Engineer: The target is a post-transcriptional regulator from Bacilli, possibly just one domain of it: MNQSHQYGRFYKQVKPALESKIEEFKIFGYEQVKEKELWDYLTKKKWKKPKEEVQMYEIIADILSAKIGDVMNFTTVEAFKLGDFTLDDEEERKELLK

The starting design is a 94-residue minibinder: MSRRERERRLERLRELLMLILTGEFPETAREVERNRDDPEVRRRLLRQLREIVALAARLPRRAREIGGEGGPIVREIERYYRRMLREYRAIAAR

Co-folded model of the target and the binder:
Amino acid sequence: MNQSHQYGRFYKQVKPALESKIEEFKIFGYEQVKEKELWDYLTKKKWKKPKEEVQMYEIIADILSAKIGDVMNFTTVEAFKLGDFTLDDEEERKELLK
Amino acid sequence: MSRRERERRLERLRELLMLILTGEFPETAREVERNRDDPEVRRRLLRQLREIVALAARLPRRAREIGGEGGPIVREIERYYRRMLREYRAIAAR
Repeated sequence: MNQSHQYGRFYKQVKPALESKIEEFKIFGYEQVKEKELWDYLTKKKWKKPKEEVQMYEIIADILSAKIGDVMNFTTVEAFKLGDFTLDDEEERKELLK
Repeated sequence: MSRRERERRLERLRELLMLILTGEFPETAREVERNRDDPEVRRRLLRQLREIVALAARLPRRAREIGGEGGPIVREIERYYRRMLREYRAIAAR
């Protein structure tokens, strides 16, 4: 569980929102997106410049508004940065982005 | 989708609604009342309260998509949301 981000103090409280969003992604065919991928997208991309006086409802709103395309784009770019992307992963990435 | 999977998804939405109902909504509502004599602060807090209600409105919508009209957990989520909405309207009218 990665809680190093400034908003990590809310993680336990907003976990039901994260779980709800992951279940939503699953019903639309994106089972491979786990809570880690969603949280990584939120903390490293969406909240790259966190607010000092953020309220929990704002965090919940951002979680529930996360779009699968944005999460997938971020996850794919991060995989390329690690340099271990393969042809098989490329085919899976294409399926994820449809 | 299995019945157990559907029920788990609905229970998570109910849990999220209860988090809002027992936390930020009543806390913000109390702050509106504490600041009733400061119009600028009251306006800001009412705006925040409205945003919380708008967030919460998404939960019964999603619940109906998962569980359909008339499911017992769906009806419970709708009932709690309607109560919150009524209270918000009462606070805003003061």

How does it sit?

Analyst: The structures and binding changes are all computed, not measured. On binder helix 1, Glu5 pairs with target Lys26, Arg9 rests on target Glu23 and Ile27, and Arg12 forms salt bridges with target Glu19 and Glu23. Binder Glu15, Leu16 and Leu19 cover a largely nonpolar patch, and binder Glu24 hydrogen-bonds to the target backbone. On binder helix 2, Gln48, Glu51, Ile52 and Leu55 gather around target Tyr57, while Arg58 hydrogen-bonds to target Ser65.

Engineer: Each round is compared with the parent, the best design so far. What does Arg12Glu do to the binder?

Analyst: It is predicted to be very damaging. Arginine pairs with target Glu19 and Glu23, whereas the variant has no reliable placement. Putting a carboxylate beside those acids probably turns attraction into repulsion.

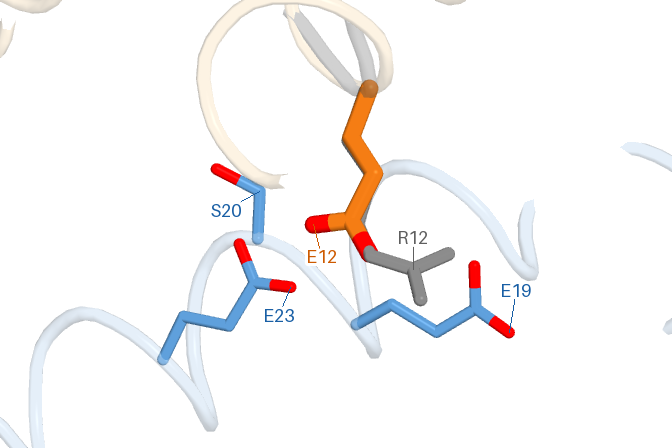
Arg12Glu on the parent's pose, with the old side chain gray, the new one orange, and target Glu19, Ser20 and Glu23 blue. Each close-up shows one of several predicted models, with close polar atoms joined by dashes; only those that persist from model to model count as bonds in the text.

Engineer: And Glu15Asp/Leu16Phe/Glu24Asp/Leu55Glu?

Analyst: It underperforms badly in silico, with no dependable pose. Both original leucines touch target Ile60, so extra bulk or charge may disrupt nonpolar packing, but no single substitution can be blamed.

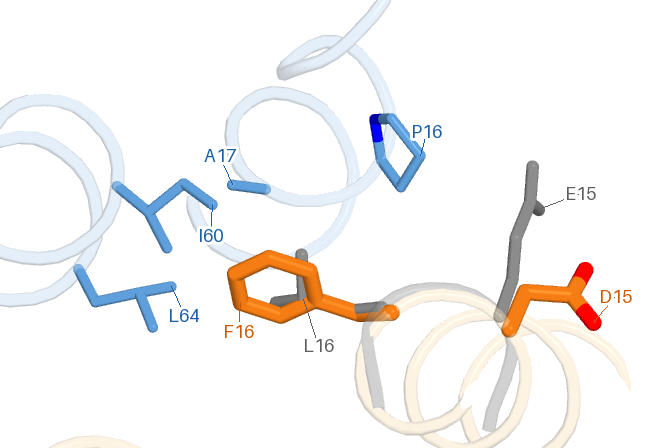
Leu16Phe and Glu15Asp on the parent's pose, near target Pro16, Ala17, Ile60 and Leu64.

Engineer: What about Arg9His/Arg12Asp/Glu15Ala/Leu16Asp?

Analyst: Predicted binding weakens sharply, and the placement is uncertain. Plausibly, one aspartate repels the target acids that binder Arg12 pairs with, while the other brings charge to the nonpolar patch under binder Leu16.

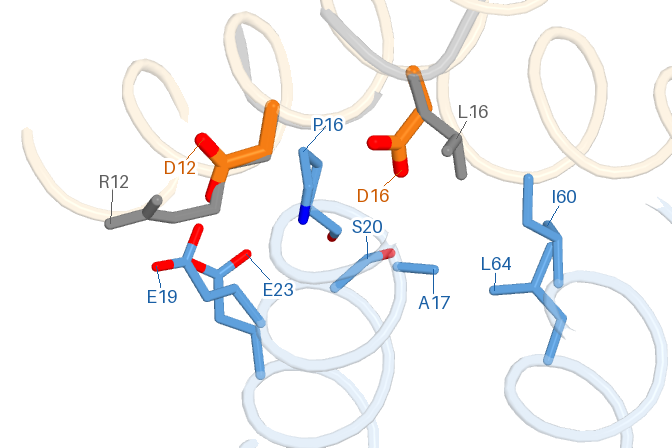
Leu16Asp and Arg12Asp on the parent's pose, near target Glu19, Glu23, Ile60 and Leu64.

Engineer: Glu15Arg alone?

Analyst: It is predicted to be strongly damaging. The glutamate lies against target Pro16, and the arginine variant yields no trustworthy pose. That contact hardly explains so large a drop.

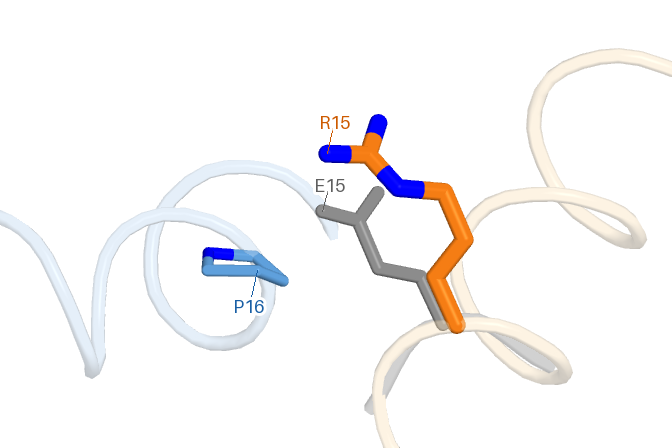
Glu15Arg on the parent's pose, beside target Pro16.

Engineer: Glu24Asp alone?

Analyst: It greatly outperforms the parent in silico and takes its place. Glutamate touches target Met56 and Tyr57 and hydrogen-bonds to their backbone; aspartate keeps only the Tyr57 interactions. Binder Arg9 and Arg12 also loosen their hold on target Glu23. Added contacts cannot explain the gain, but the shorter side chain may hold its backbone bond with better geometry.

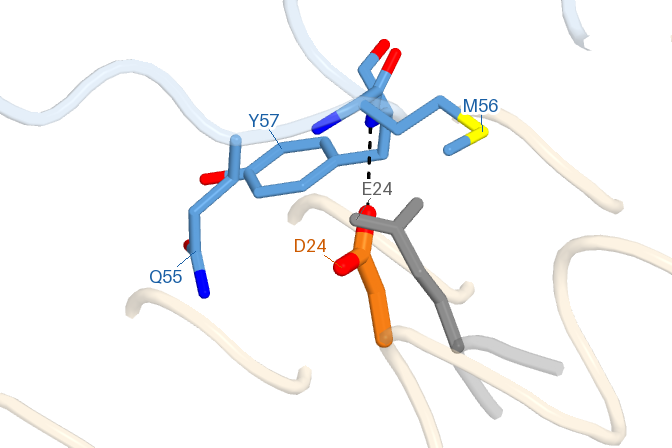
Glu24Asp beside target Gln55, Met56 and Tyr57.

Engineer: How does Arg9Lys/Leu13Tyr/Glu15Gln/Glu51Gln fare?

Analyst: It underperforms in silico. The lysine meets target Glu23, and the glutamines preserve contacts with target Pro16 and Tyr57. Despite gains elsewhere, binder Gln48, Leu55 and Arg58 each lose an interaction, suggesting that helix 2 sits less well.

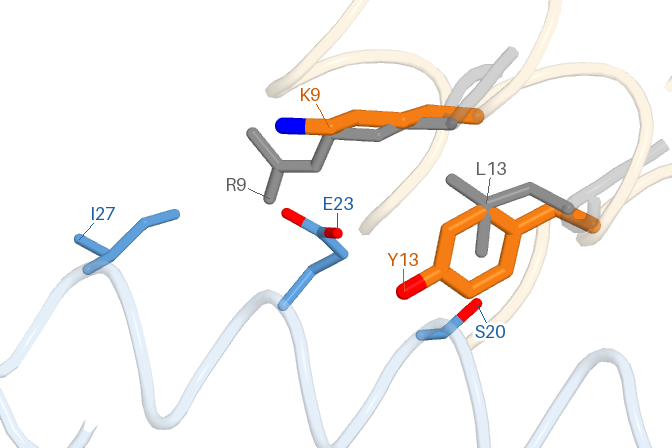
Arg9Lys and Leu13Tyr near target Ser20, Glu23 and Ile27.

Engineer: Arg12His/Leu13Val/Glu51Val/Leu55Val?

Analyst: This round is predicted to weaken binding greatly. Histidine still reaches target Glu19, but binder Val51 cannot hydrogen-bond to target Tyr57, and binder Val55 keeps target Ala61 while losing Tyr57 and Ile60. The valines may be too short to cover this surface.

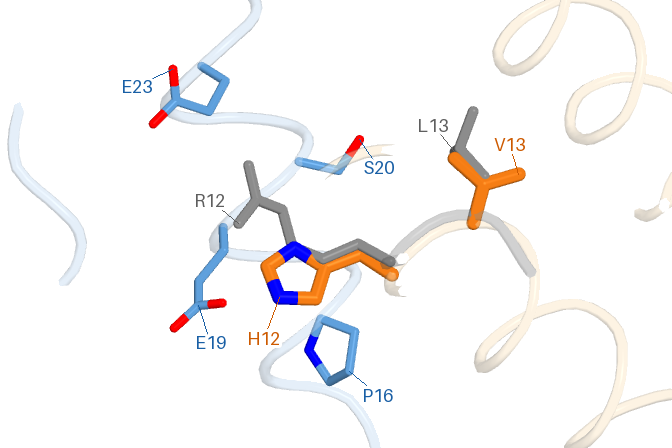
Arg12His and Leu13Val near target Pro16, Glu19, Ser20 and Glu23.

Engineer: Leu19Glu/Arg47Pro/Met84Leu/Ile91Leu?

Analyst: It is predicted to be severely damaging, with no settled pose. Of these binder residues, only Leu19 has a steady partner, target Met56. Charge there could be costly, as could a proline within helix 2.

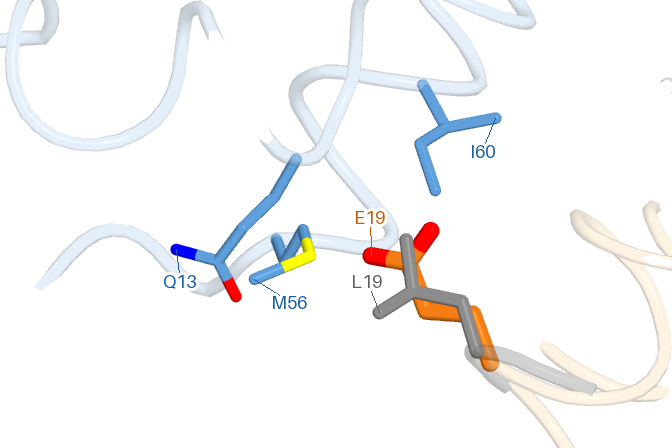
Leu19Glu on the parent's pose, near target Gln13, Met56 and Ile60.

Engineer: What happens with Arg12Glu/Leu16Phe/Leu19Phe/Arg58Glu?

Analyst: It underperforms heavily in silico and cannot be placed reliably. Arg12Glu, facing target Glu19, is already harmful alone in the starting design, so this says little about whether the phenylalanines fit.

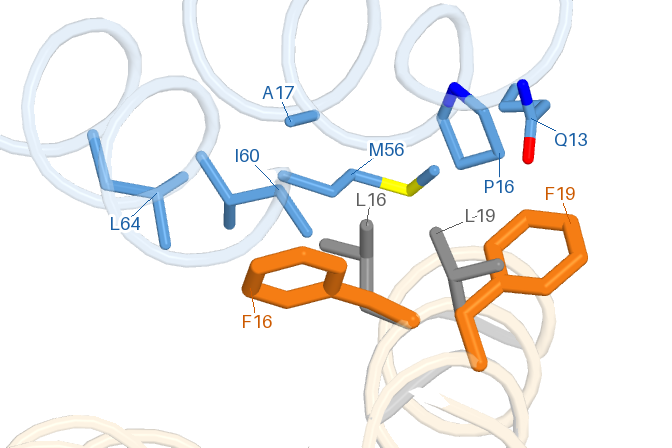
Leu19Phe and Leu16Phe on the parent's pose, near target Pro16, Ala17, Met56 and Ile60.

Engineer: Asp24Phe/Gln48His/Glu51Val/Leu55Trp?

Analyst: Modelled binding is far weaker, and no convincing pose emerges. All the replaced residues contact target Tyr57. Phenylalanine and valine cannot supply the carboxylates' hydrogen bonds, and tryptophan may crowd the ring.

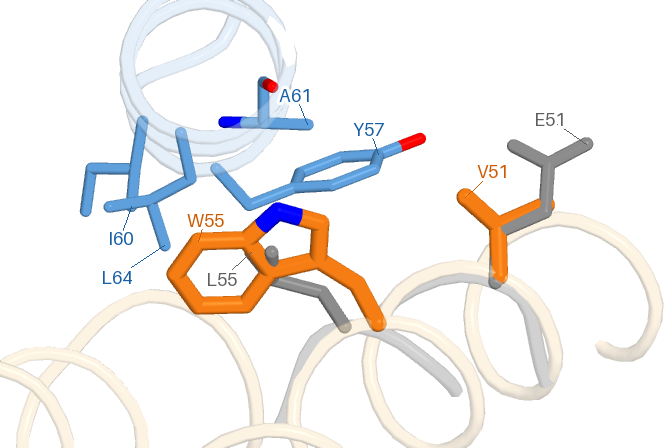
Leu55Trp and Glu51Val on the parent's pose, near target Tyr57, Ile60 and Ala61.

Engineer: Leu19Arg/Asp24Asn/Thr28Ser/Arg58Asn?

Analyst: It is predicted to be highly damaging. The binder shifts to another pose, its Asn24 meeting target Met72, Asn73 and Thr76, and its Asn58 meeting target Phe85 and Thr86. These apparently compensate poorly for the original contacts around target Met56 and Tyr57.

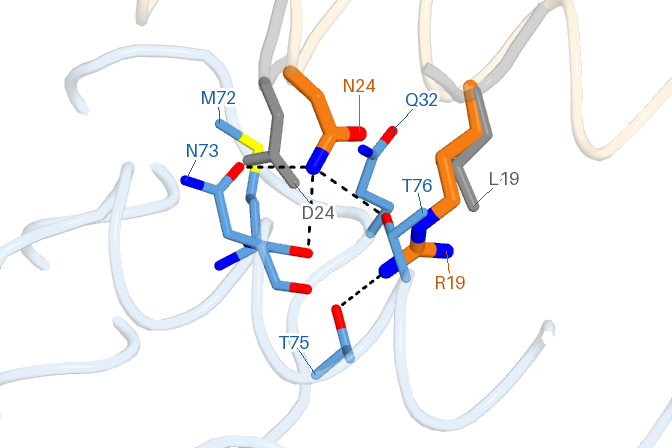
Asp24Asn and Leu19Arg, with the parent laid onto the new pose, near target Met72, Asn73, Thr75 and Thr76.

Engineer: And Leu13Tyr/Leu19Ala/Gln48Glu/Arg64Glu?

Analyst: It underperforms by a wide margin in silico, leaving the pose unresolved. Alanine may not reach target Met56 as leucine does, and binder Gln48, which touches target Gln55 and Tyr57, becomes charged. Their effects cannot be separated from the rest.

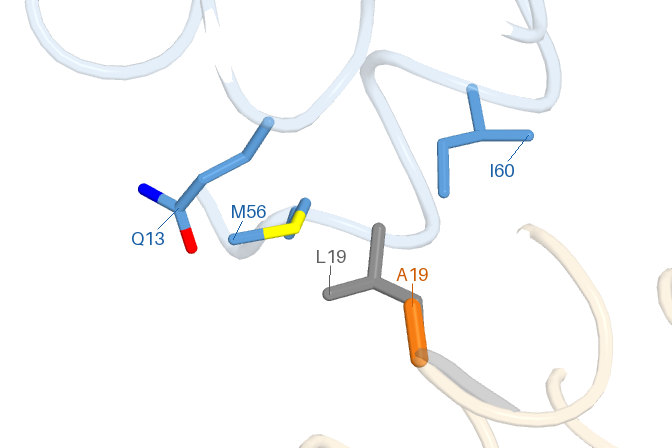
Leu19Ala on the parent's pose, near target Gln13, Met56 and Ile60.

Engineer: Leu16Met/Leu55Phe/Arg58Gly/Leu59Tyr?

Analyst: This is predicted to weaken binding. Methionine trades target Ile60 for Leu64, phenylalanine keeps the leucine's partners, and tyrosine only grazes the target. Glycine gives up the hydrogen bonds to target Leu64 and Ser65 and may also loosen helix 2.

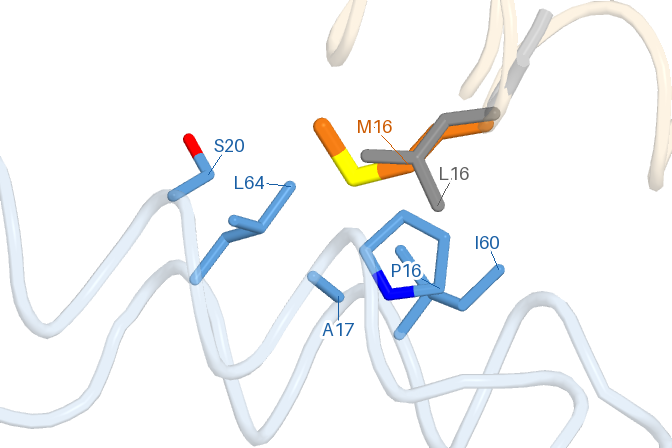
Leu16Met near target Pro16, Ala17, Ile60 and Leu64.

Engineer: Ile20Leu/Glu27Ser/Thr28Ile/Ile52Val?

Analyst: It outperforms in silico and becomes the parent. Binder Leu20 and Ile28 now lie against target Tyr57, which their predecessors do not steadily reach. Binder Val52 keeps that contact, Gln48 loses it, and Ser27 stays off the interface. A fuller nonpolar wrap around the ring is a plausible reason, though no substitution is isolated.

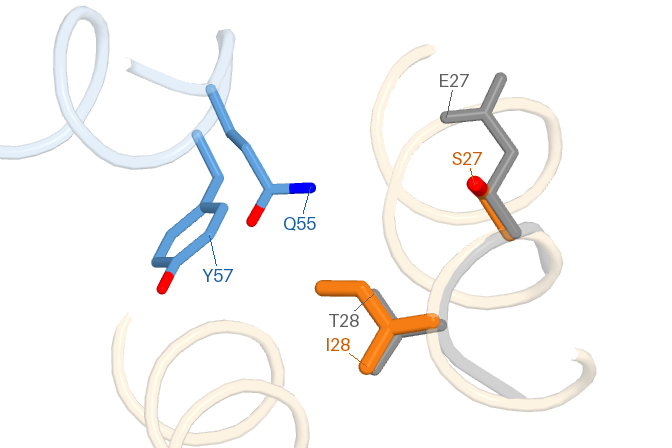
Thr28Ile and Glu27Ser near target Gln55 and Tyr57.

Engineer: How about Arg9Leu/Leu19Ile/Asp24Glu/Leu59Phe?

Analyst: Predicted binding weakens greatly. Binder position 9 moves from target Ile27 to Ser20, and isoleucine merely brushes target Met56, although phenylalanine gains target Leu64. Binder Glu24 recovers its bond to the target Met56 backbone, but reverses an earlier favorable substitution, which probably contributes to the drop.

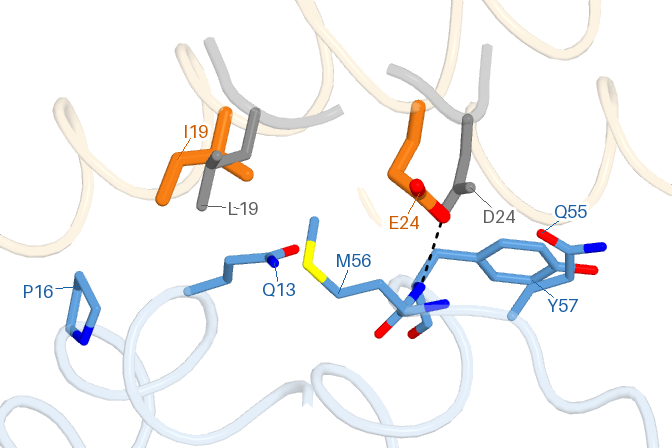
Asp24Glu and Leu19Ile near target Gln13, Pro16, Met56 and Tyr57.

Engineer: Met1Pro/Leu17Ala/Arg58Asp/Tyr80Ala?

Analyst: The set is predicted to be advantageous and is carried forward. None of the new residues steadily touches the target, and the bonds from binder Arg58 disappear. Binder Arg62 instead takes over the packing and backbone hydrogen bond at target Leu64. That handover may help, but the cause remains uncertain.

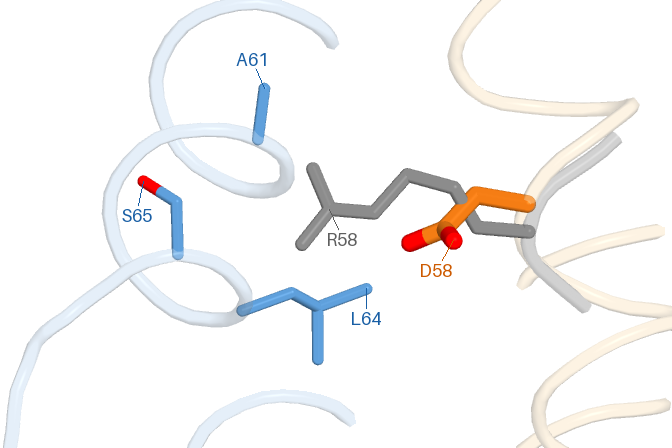
Arg58Asp near target Ala61, Leu64 and Ser65.

Engineer: Glu51Val alone?

Analyst: It is predicted to be very damaging. Valine still touches target Tyr57 but loses the hydrogen bond to it. That bond seems to matter more than relieving the like-charge approach to target Glu58, and its loss may contribute to both earlier rounds containing Glu51Val.

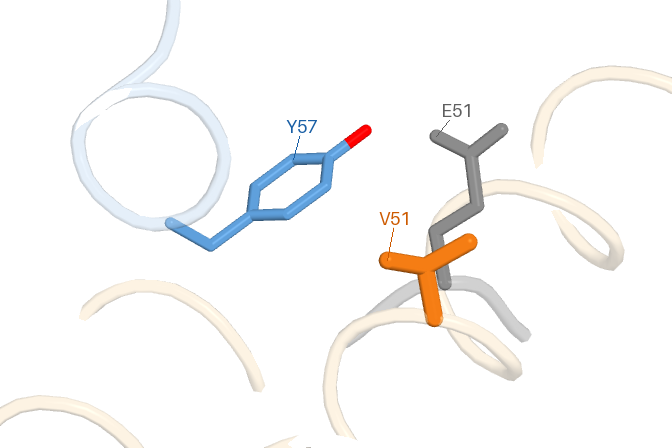
Glu51Val beside target Tyr57.

Engineer: Glu11Gly?

Analyst: It is predicted to be tolerated, with essentially no change, so the parent stays. Neither residue makes lasting contact with the target.

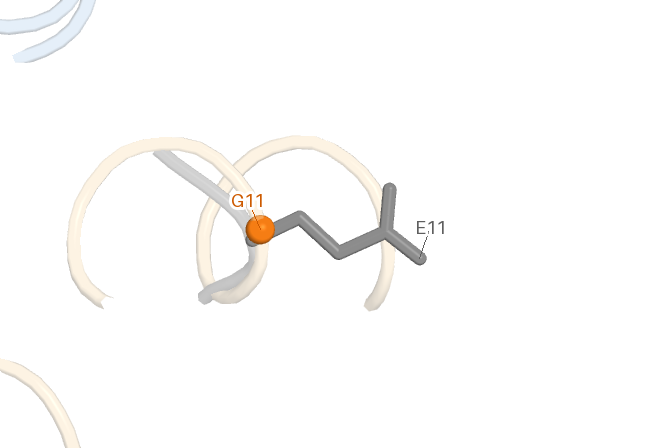
Glu11Gly, with no target residue near enough to show.

Engineer: Glu15His?

Analyst: It roughly matches the parent in silico and is not adopted. Histidine rests on target Pro16 as glutamate does, so negative charge appears dispensable here, despite the earlier result with arginine.

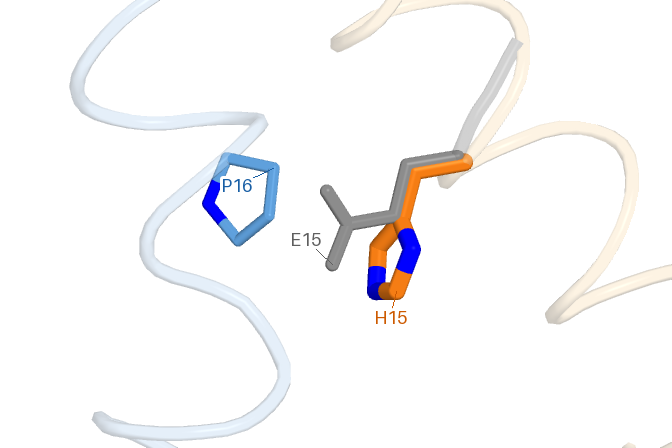
Glu15His beside target Pro16.

Engineer: Which design is best overall?

Analyst: The one carrying Met1Pro/Leu17Ala/Ile20Leu/Glu24Asp/Glu27Ser/Thr28Ile/Ile52Val/Arg58Asp/Tyr80Ala. It far outperforms the start in silico and has a confidently predicted interface: PSRRERERRLERLRELAMLLLTGDFPSIAREVERNRDDPEVRRRLLRQLREVVALAADLPRRAREIGGEGGPIVREIERAYRRMLREYRAIAAR

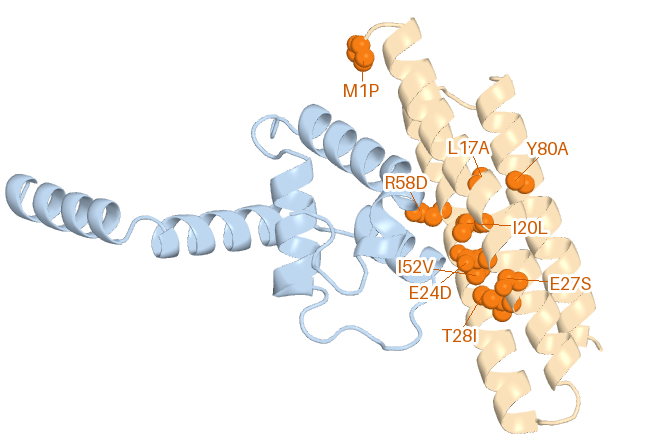
The final complex, with the target pale blue, the binder pale orange, and side chains that differ from the start as orange spheres.

Engineer: What does this target want from a binder?

Analyst: The predictions favor surrounding target Tyr57 with both polar and nonpolar partners. Binder Asp24 hydrogen-bonds to its backbone, Glu51 supplies another hydrogen bond, and Leu20, Ile28, Val52 and Leu55 pack around it. Single substitutions support the two acids, while the evidence for the nonpolar residues comes from grouped changes.

They also favor a positive side chain at binder position 12, facing target Glu19, and retaining leucine at binder positions 16 and 19, with Leu16 covering target Pro16, Ala17 and Ile60. Binder Arg62 holds target Leu64 and forms a salt bridge with target Glu24. Binder position 15 accepts glutamate or histidine.

In the binder, the predictions argue against an acid at 12, arginine at 15, the longer glutamate at 24 and valine at 51. Less directly, they disfavor charged replacements for the leucines at 16, 19 and 55.